Side-chain swaps in a minibinder against an Endozoicomonas ABM domain-containing protein

The target was an ABM domain-containing protein from Endozoicomonas, possibly a single domain of the full protein. The binder was a helical minibinder of 89 residues.

Target sequence: MKELPAFCSIHPYFRVKPERMDSFSQLMTDFVERTQNEEGVIFYGFTCHGNEVLCREAYINAHALLHHLDNVADLLDEASKIAELTRLEIHGSEADITHLREPLAKWQPDFYTFKLGFIH

Starting binder sequence: GLSAAELAEVRRRARERYIEELREEGELELADNWEEHSEQSLRAFAERLQRAEREGEDVEEVAERIVRMSPFSEVDLELFEKAAEEIAQ

Structure prediction before any mutation:
Amino acid sequence: MKELPAFCSIHPYFRVKPERMDSFSQLMTDFVERTQNEEGVIFYGFTCHGNEVLCREAYINAHALLHHLDNVADLLDEASKIAELTRLEIHGSEADITHLREPLAKWQPDFYTFKLGFIH
Amino acid sequence: GLSAAELAEVRRRARERYIEELREEGELELADNWEEHSEQSLRAFAERLQRAEREGEDVEEVAERIVRMSPFSEVDLELFEKAAEEIAQ
């Protein structure tokens, strides 16, 4: 029996101070530039609805996700000054989520365990 | 206070100790993974602190905020502070 491809994803929702959108746009560029060379990133991109921003991102496993968060910690600090993290979702296998509960607890994420589906 | 270069060294020592603690706890795969992939984050930390120093920010405050923002921030901060005391000697 083949299992679904294992990966995990993180979905941060930001509400940006309207007067700081130009600064946040620069941060988005910095996040993308920092992230594109990570070995474990599968996809990474920002989408916007006015001053509400979602980053859609996926990693080959929990370790890669943790490395990403460490890799961009300075950018996350800068972002926290001009935007509010309004929601954080983590999607993945039970095994990956087990590795992520403690290190991500401070951001109070909602965890969603893979139930069924596929990726081509 | 410590310079940007000294604080970058502090971060490196703290990360090395964290990896050692993971091995002592039996988390060998995780420790190996952090050992292999920490260089990118350590470089980003050093570069951010160099910028802070050039721009007249409080480099130690910037360093502490970044450490608090990383995963395992409470452990990272404790190890960071211990390494800073050692380097300041």

The site was largely helical. Its central stretch ran from target His63 to Lys81, mixing histidines, leucines and alanines with the acidic Asp70, Asp74, Asp77 and Glu78. Target residues from Arg34 to Gly40 and from Glu102 to Trp107 flanked it.

All structures and binding outcomes here were in silico predictions, not measurements. Each round made swaps in the binder and compared the result with the parent sequence, the best design up to that point.

1. The Glu29Asp and Leu30Met swaps were predicted to be neutral for affinity. In helix 2, binder Glu29 had grazed target His63, while Leu30 rested against it. The shorter Asp29 made no lasting contact and Met30 only brushed the histidine, suggesting some tolerance at this edge of the interface. The parent sequence was kept.

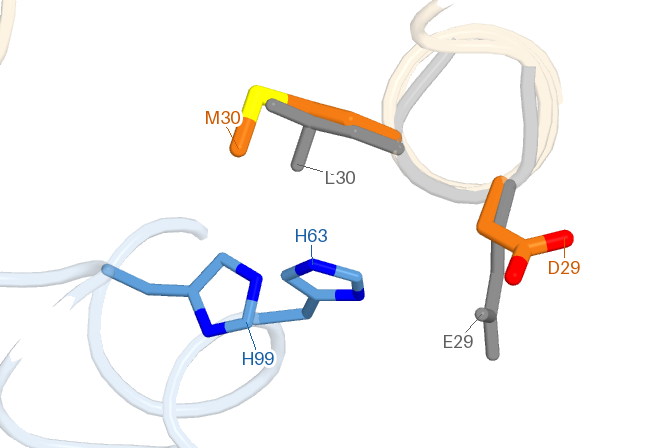
Leu30Met and Glu29Asp with target His63 and His99, showing old side chains in gray, new ones in orange and target residues in blue. The close-ups each come from a single predicted structure, whose polar contacts are dashed; the text follows the consensus of the predictions, so the two can differ.

2. Relative to the parent sequence, Trp34Tyr with Ser70Lys gave a far poorer predicted binder, which could not be placed reliably on the target. Binder Trp34 in helix 2 had lain against target Leu66, His67 and Asp70, and the backbone of loop residue Ser70 had hydrogen-bonded to target Lys106. A lysine might have crowded that loop or repelled Lys106, but the swaps were not separated. Neither was retained.

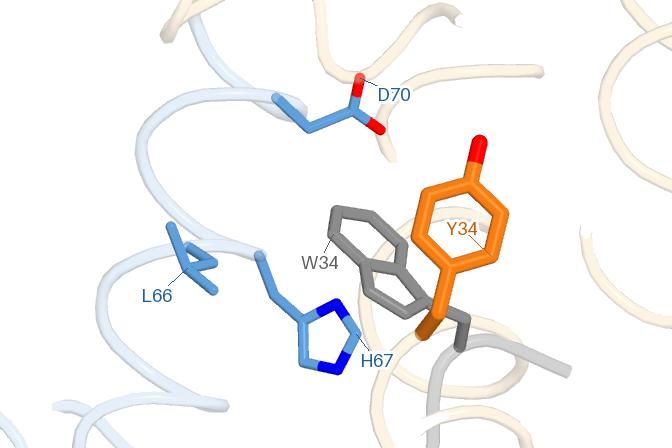
Trp34Tyr, overlaid on the parent pose, with target Leu66, His67 and Asp70.

3. After Arg11His, Arg15Leu and Ser70Lys, predicted affinity was much lower, and the variant was dropped. No dependable pose emerged. Both helix 1 arginines had formed salt bridges with target Asp70, a role impossible for leucine and unlikely for the short, mostly neutral histidine. Because Ser70Lys recurred, the decline could not be assigned to the arginines alone.

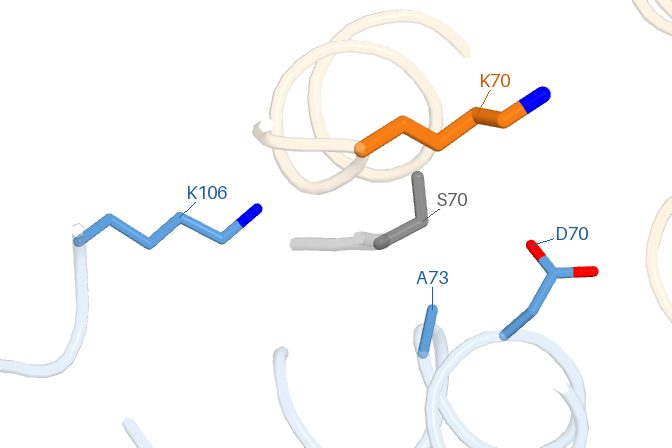
Ser70Lys, overlaid on the parent pose, with target Asp70, Ala73 and Lys106.

4. Arg11Pro with Leu30Gln amounted to a large loss for predicted binding and left the pose uncertain. Proline removed the charge that had paired with target Asp70 and, lacking a backbone NH, may have disturbed helix 1. Glutamine also put a polar group where leucine had met target His63. The parent sequence stood.

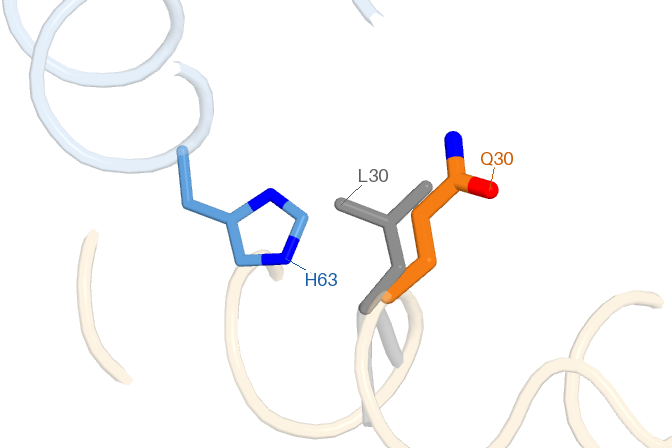
Leu30Gln, overlaid on the parent pose, with target His63.

5. Once Arg15Gln, Arg48Glu and Pro71Asp were made, the binder was expected to grip far more loosely, with no credible docking arrangement. Binder Arg15 had paired with target Asp70, Arg48 in helix 2 with Glu78, and loop residue Pro71 had nestled against Leu66, Leu69 and Asp70. Removing positive charges and adding negative ones probably suited this acidic surface badly. All were discarded.

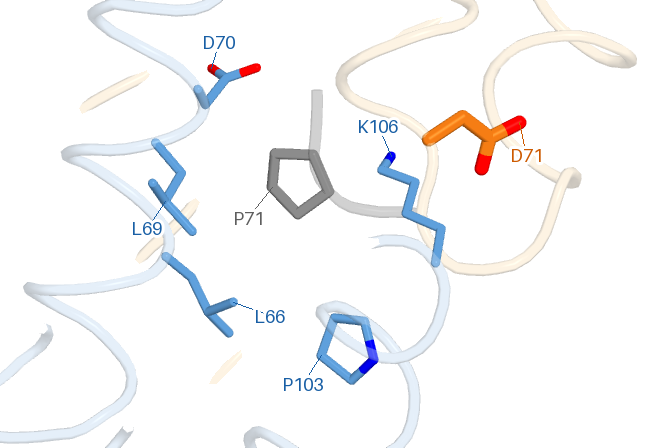
Pro71Asp, overlaid on the parent pose, with target Leu66, Leu69, Asp70, Pro103 and Lys106.

6. In the Ala44Lys and Met69Asn mutant, modelled binding was greatly diminished and the pose unresolved. Binder Ala44 in helix 2 had only skimmed target Arg34, Asn71 and Asp74, whereas Met69 in helix 3 had lain across Ala73, Leu76 and Asp77. Short, polar asparagine was a plausible mismatch for that partly nonpolar patch, and lysine may have repelled Arg34. The mutant was set aside.

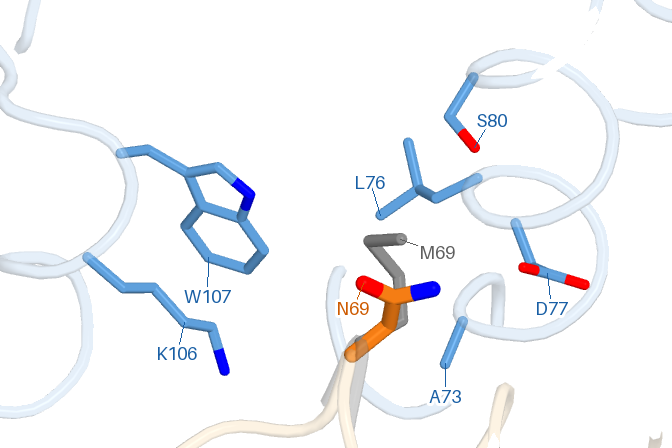
Met69Asn, overlaid on the parent pose, with target Ala73, Leu76, Asp77, Ser80, Lys106 and Trp107.

7. The Leu30Met and Ala84Lys swaps enhanced predicted affinity, and this variant became the parent sequence. Binder Met30 sat against target His63 as leucine had, and position 84 in helix 4 made no persistent target contact before or after. The contacts did not explain the gain. Added positive charge might have helped at a distance, but neither swap was tested alone.

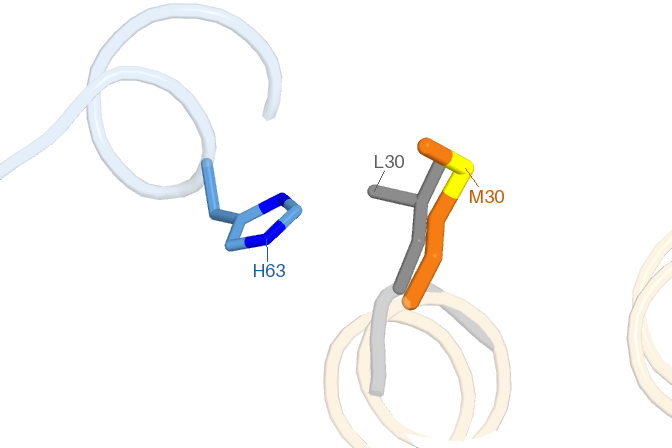
Leu30Met with target His63.

8. Relative to the new parent sequence, Arg48Val with Arg65Ala made a much poorer predicted binder and was not adopted. Binder Val48 still touched target Asp74 but could not pair with Glu78, and Ala65 in helix 3 gave up the salt bridge to Asp77. Binder Arg51 also lost its bridge to Glu78. A new hydrogen bond from Ser70 to target Asp70 apparently did not offset leaving these acids unpartnered.

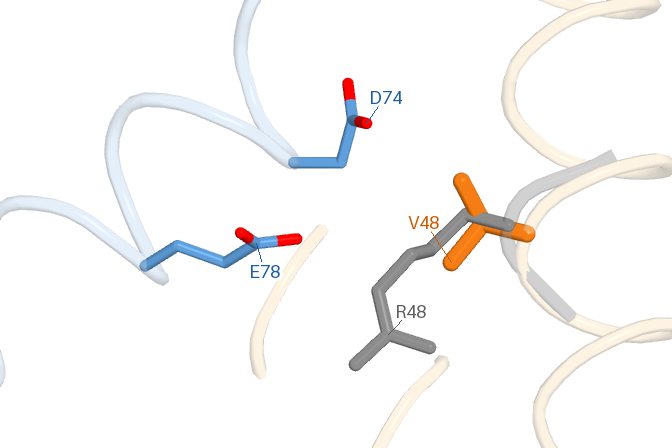
Arg48Val with target Asp74 and Glu78.

9. After Glu25Arg and Ile66Val, predicted affinity was about the same, so the parent sequence remained. Binder position 25 in helix 1 had no stable target contact with either charge. In helix 3, Val66 met target Ala73 and Asp74 just as isoleucine had, suggesting that a slightly smaller branched side chain sufficed.

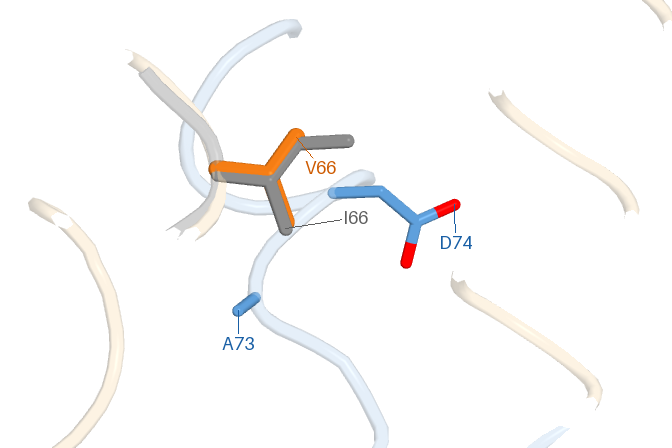
Ile66Val with target Ala73 and Asp74.

10. Met30Ile, Gln40Gly and Ser70Arg together were a large loss for computed binding and were rejected. Binder Ile30 stayed against target His63, and Arg70 added a salt bridge to Asp70 while keeping the backbone bond to Lys106. Gly40, however, lost glutamine's hydrogen bond to the target Arg34 backbone and hardly reached Asn71. Glycine may also have loosened helix 2, or arginine strained the loop, despite the new charge pair.

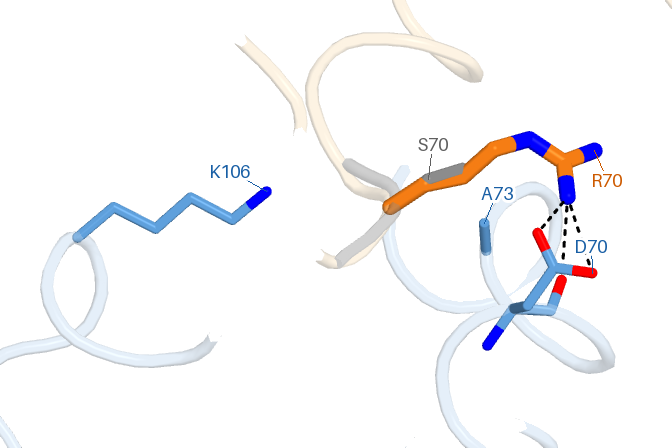
Ser70Arg with target Asp70, Ala73 and Lys106.

11. Once Arg48Ala and Pro71Arg were made, the predicted grip was far looser, and the parent sequence was retained. Binder Arg71 left proline's seat on target Leu66, Leu69 and Asp70 and merely grazed Lys106 and Trp107, while Ala48 could not pair with Glu78. The binder shifted, and Arg51, Phe72 and Ser73 lost their links to target Glu78, Leu66 and Lys106, respectively. As in round 5, charge seemed ill suited to the leucine patch, although position 48 changed both times.

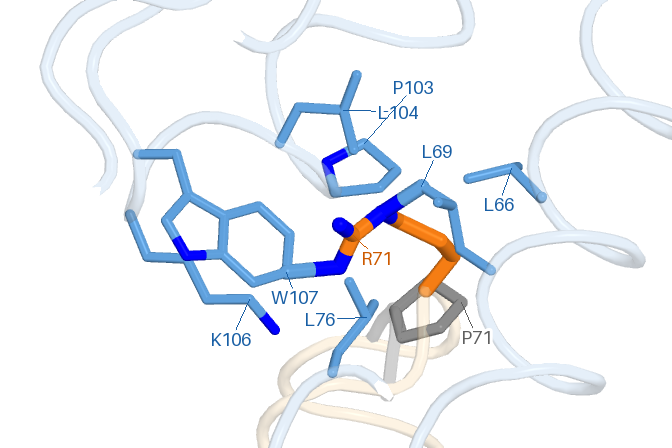
Pro71Arg with target Leu66, Leu69, Leu76, Pro103, Leu104, Lys106 and Trp107.

12. In the Met69Leu and Ser73Leu mutant, predicted binding was sharply diminished. Binder Leu69 kept target Leu76 and Asp77 but lost Ala73 and Trp107, perhaps for want of methionine's reach. At the start of helix 4, Leu73 could not reproduce serine's hydrogen bond to target Lys106. The pose moved, and binder Phe72 parted from target Pro103. Neither swap went forward.

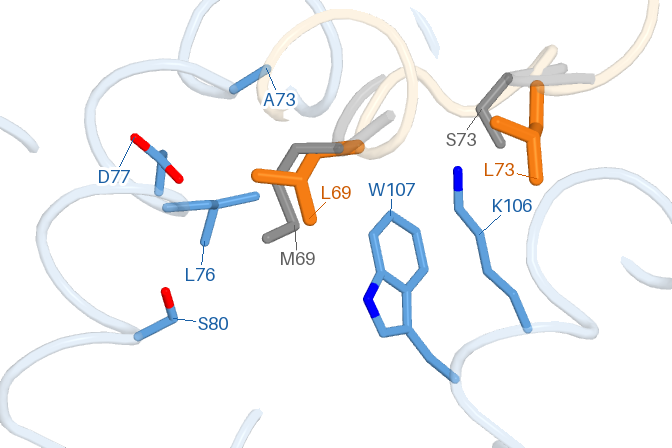
Met69Leu and Ser73Leu with target Ala73, Leu76, Asp77, Ser80, Lys106 and Trp107.

13. The Ala44Arg and Ser70Pro swaps reduced predicted affinity and were not kept. Binder Arg44 hydrogen-bonded to target Asn71 but pressed against the like-charged Arg34. Pro70 traded the backbone bond to target Lys106 for packing against Leu104, Lys106 and Trp107. Elsewhere, binder Glu57 gained a salt bridge to target Lys81, while Arg11 lost its bridge to Asp70. Repulsion and lost polar contacts may have outweighed the additions.

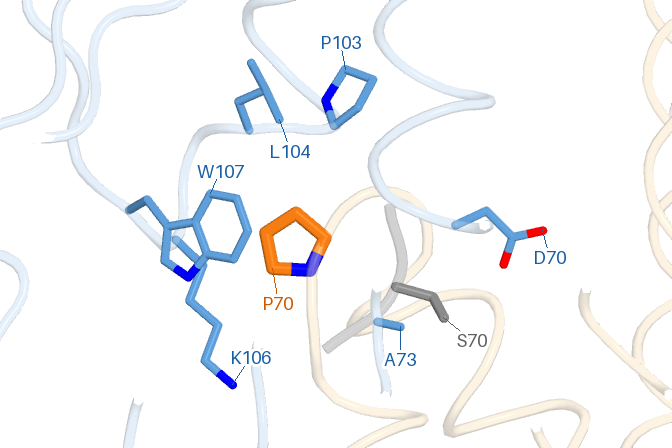
Ser70Pro with target Asp70, Ala73, Pro103, Leu104, Lys106 and Trp107.

14. Relative to the parent sequence, Arg51Phe with Ser73Asp yielded a far poorer predicted binder with no trustworthy pose, and it was abandoned. Phenylalanine in helix 2 removed a salt bridge to target Glu78. Aspartate could in principle have paired with target Lys106, as serine had by hydrogen bonding, but it added negative charge near binder Asp76, already close to target Asp70. Which swap mattered was unclear.

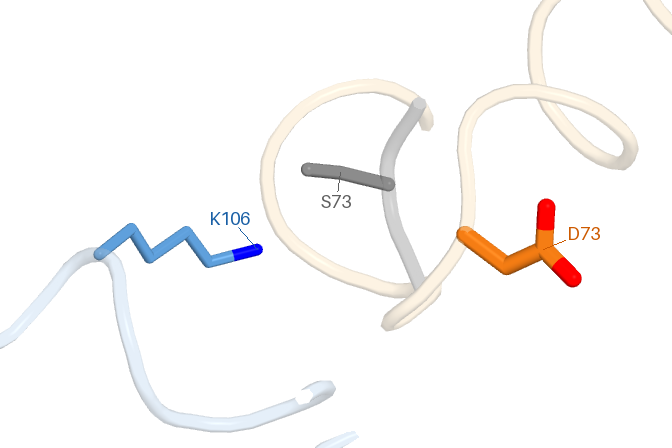
Ser73Asp, overlaid on the parent pose, with target Lys106.

15. After Arg51Lys and Arg65Asn, predicted affinity was essentially the same, and the parent sequence stood. Binder Lys51 did not hold target Glu78, and Asn65 scarcely met Asp77, although Ser41 gained a backbone hydrogen bond to Asn71. These salt bridges therefore seemed dispensable, perhaps partly because removing Arg65 relieved repulsion from target Lys81. By inference, position 48 was the likelier source of the loss in round 8.

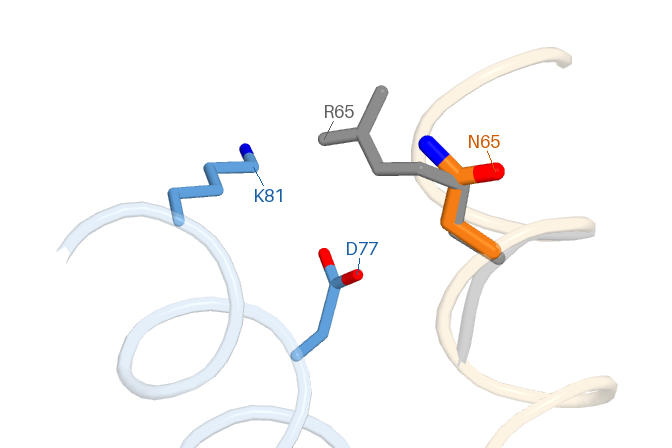
Arg65Asn with target Asp77 and Lys81.

16. Met30Gln with Ser41Ala was a loss for predicted binding and was not carried on. Binder Gln30 still lay against target His63. Ala41 in helix 2 remained against Asp70 and gained a backbone bond to Asn71, but lacked the hydroxyl that had bonded to Asp70. Binder Ser70 picked up a bond to that aspartate, while Phe72 left target Leu66 and Pro103 and Ser73 released Lys106, suggesting a less well seated loop.

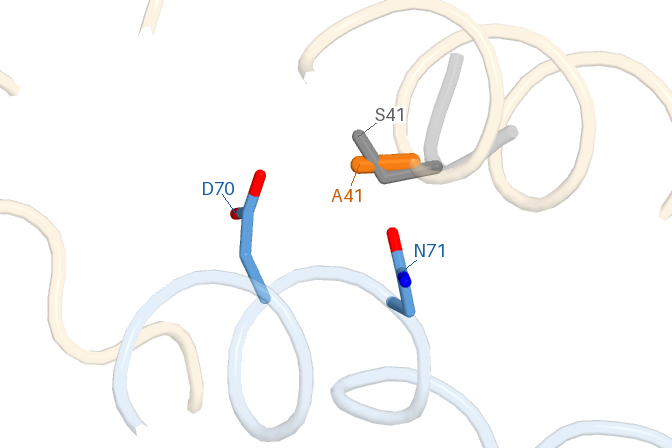
Ser41Ala with target Asp70 and Asn71.

17. Once Asn33Tyr, Trp34Met and Glu36Lys were made in helix 2, the binder was expected to grip more tightly, and it became the parent sequence. Binder Asn33 had touched target His63, whereas the tyrosine ring spanned His63, Ala64 and His67. Lys36 turned a like-charge approach to target Glu39 into a salt bridge. Met34 gave up tryptophan's contacts, but binder Met30 now reached target Leu66 and His37 reached Glu39. Aromatic packing and charge matching probably both helped, though neither was isolated.

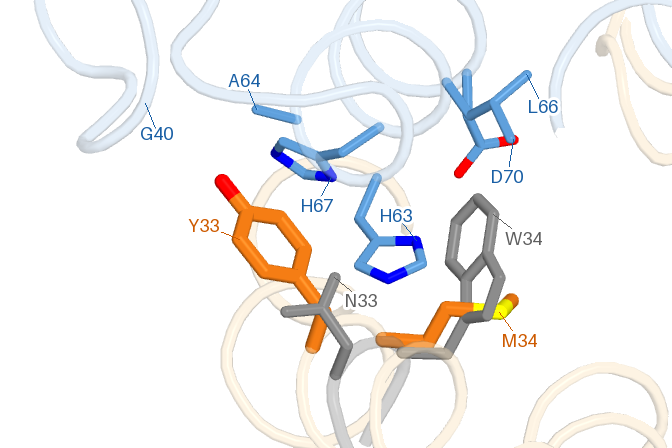
Asn33Tyr and Trp34Met with target Gly40, His63, Ala64, Leu66, His67 and Asp70.

18. In the Tyr33His and Ala44Phe mutant, computed binding was strongly diminished, and no convincing pose was found. The smaller, more polar histidine may have covered target His63, Ala64 and His67 less well. Phenylalanine also added bulk where binder Ala44 already abutted target Arg34, echoing the larger residues of rounds 6 and 13. Both swaps were dropped.

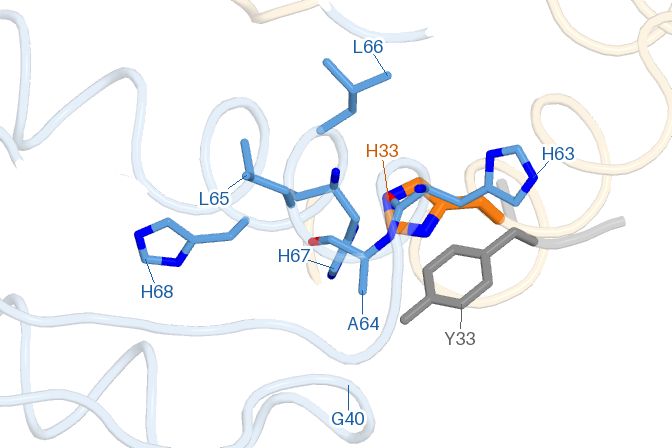
Tyr33His, overlaid on the parent pose, with target Gly40 and His63 through His68.

19. The Met30Ile and Arg48Lys swaps were about neutral for predicted affinity, leaving the parent sequence unchanged. Binder Ile30 kept target His63 but not Leu66. Lys48 preserved both the packing on target Asp74 and the salt bridge to Glu78, although binder Arg51 lost its own bridge. Set beside glutamate, valine and alanine, lysine suggested that position 48 needed a long, positive side chain.

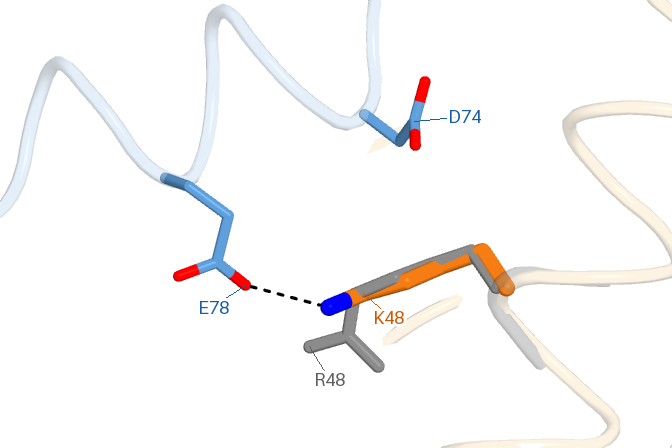
Arg48Lys with target Asp74 and Glu78.

The best design overall came from round 17. It carried Leu30Met, Asn33Tyr, Trp34Met, Glu36Lys and Ala84Lys, had a confidently modelled interface, and was predicted to bind better than the starting design.

Final binder sequence: GLSAAELAEVRRRARERYIEELREEGELEMADYMEKHSEQSLRAFAERLQRAEREGEDVEEVAERIVRMSPFSEVDLELFEKAKEEIAQ

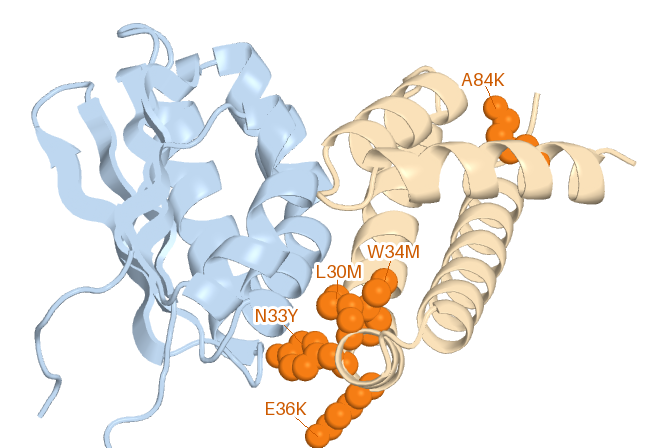
The final complex, with the target in pale blue, the binder in pale orange and side chains differing from the start as orange spheres.

Because swaps always came in groups, the preferences of single positions remained inferences. The predictions favored positive binder residues facing the target's acids: Arg11 and Arg15 at Asp70, arginine or lysine at position 48 for Glu78, and Lys36 at Glu39. They favored Tyr33 across target His63, Ala64 and His67, Pro71 on Leu66 and Leu69, and Met69 over Ala73 and Leu76. Polar contacts came from binder Gln40 near target Asn37 and His67, Ser41 at Asp70, and Ser70 and Ser73 at Lys106. Binder positions 30 and 66 accepted similar nonpolar residues, and the contacts of Trp34, Arg51 and Arg65 could be spared in some combinations. The predictions disfavored variants with bulk at position 44, charge at 70 or 71, proline or glycine replacing contact residues within helices, or no positive charge at 48.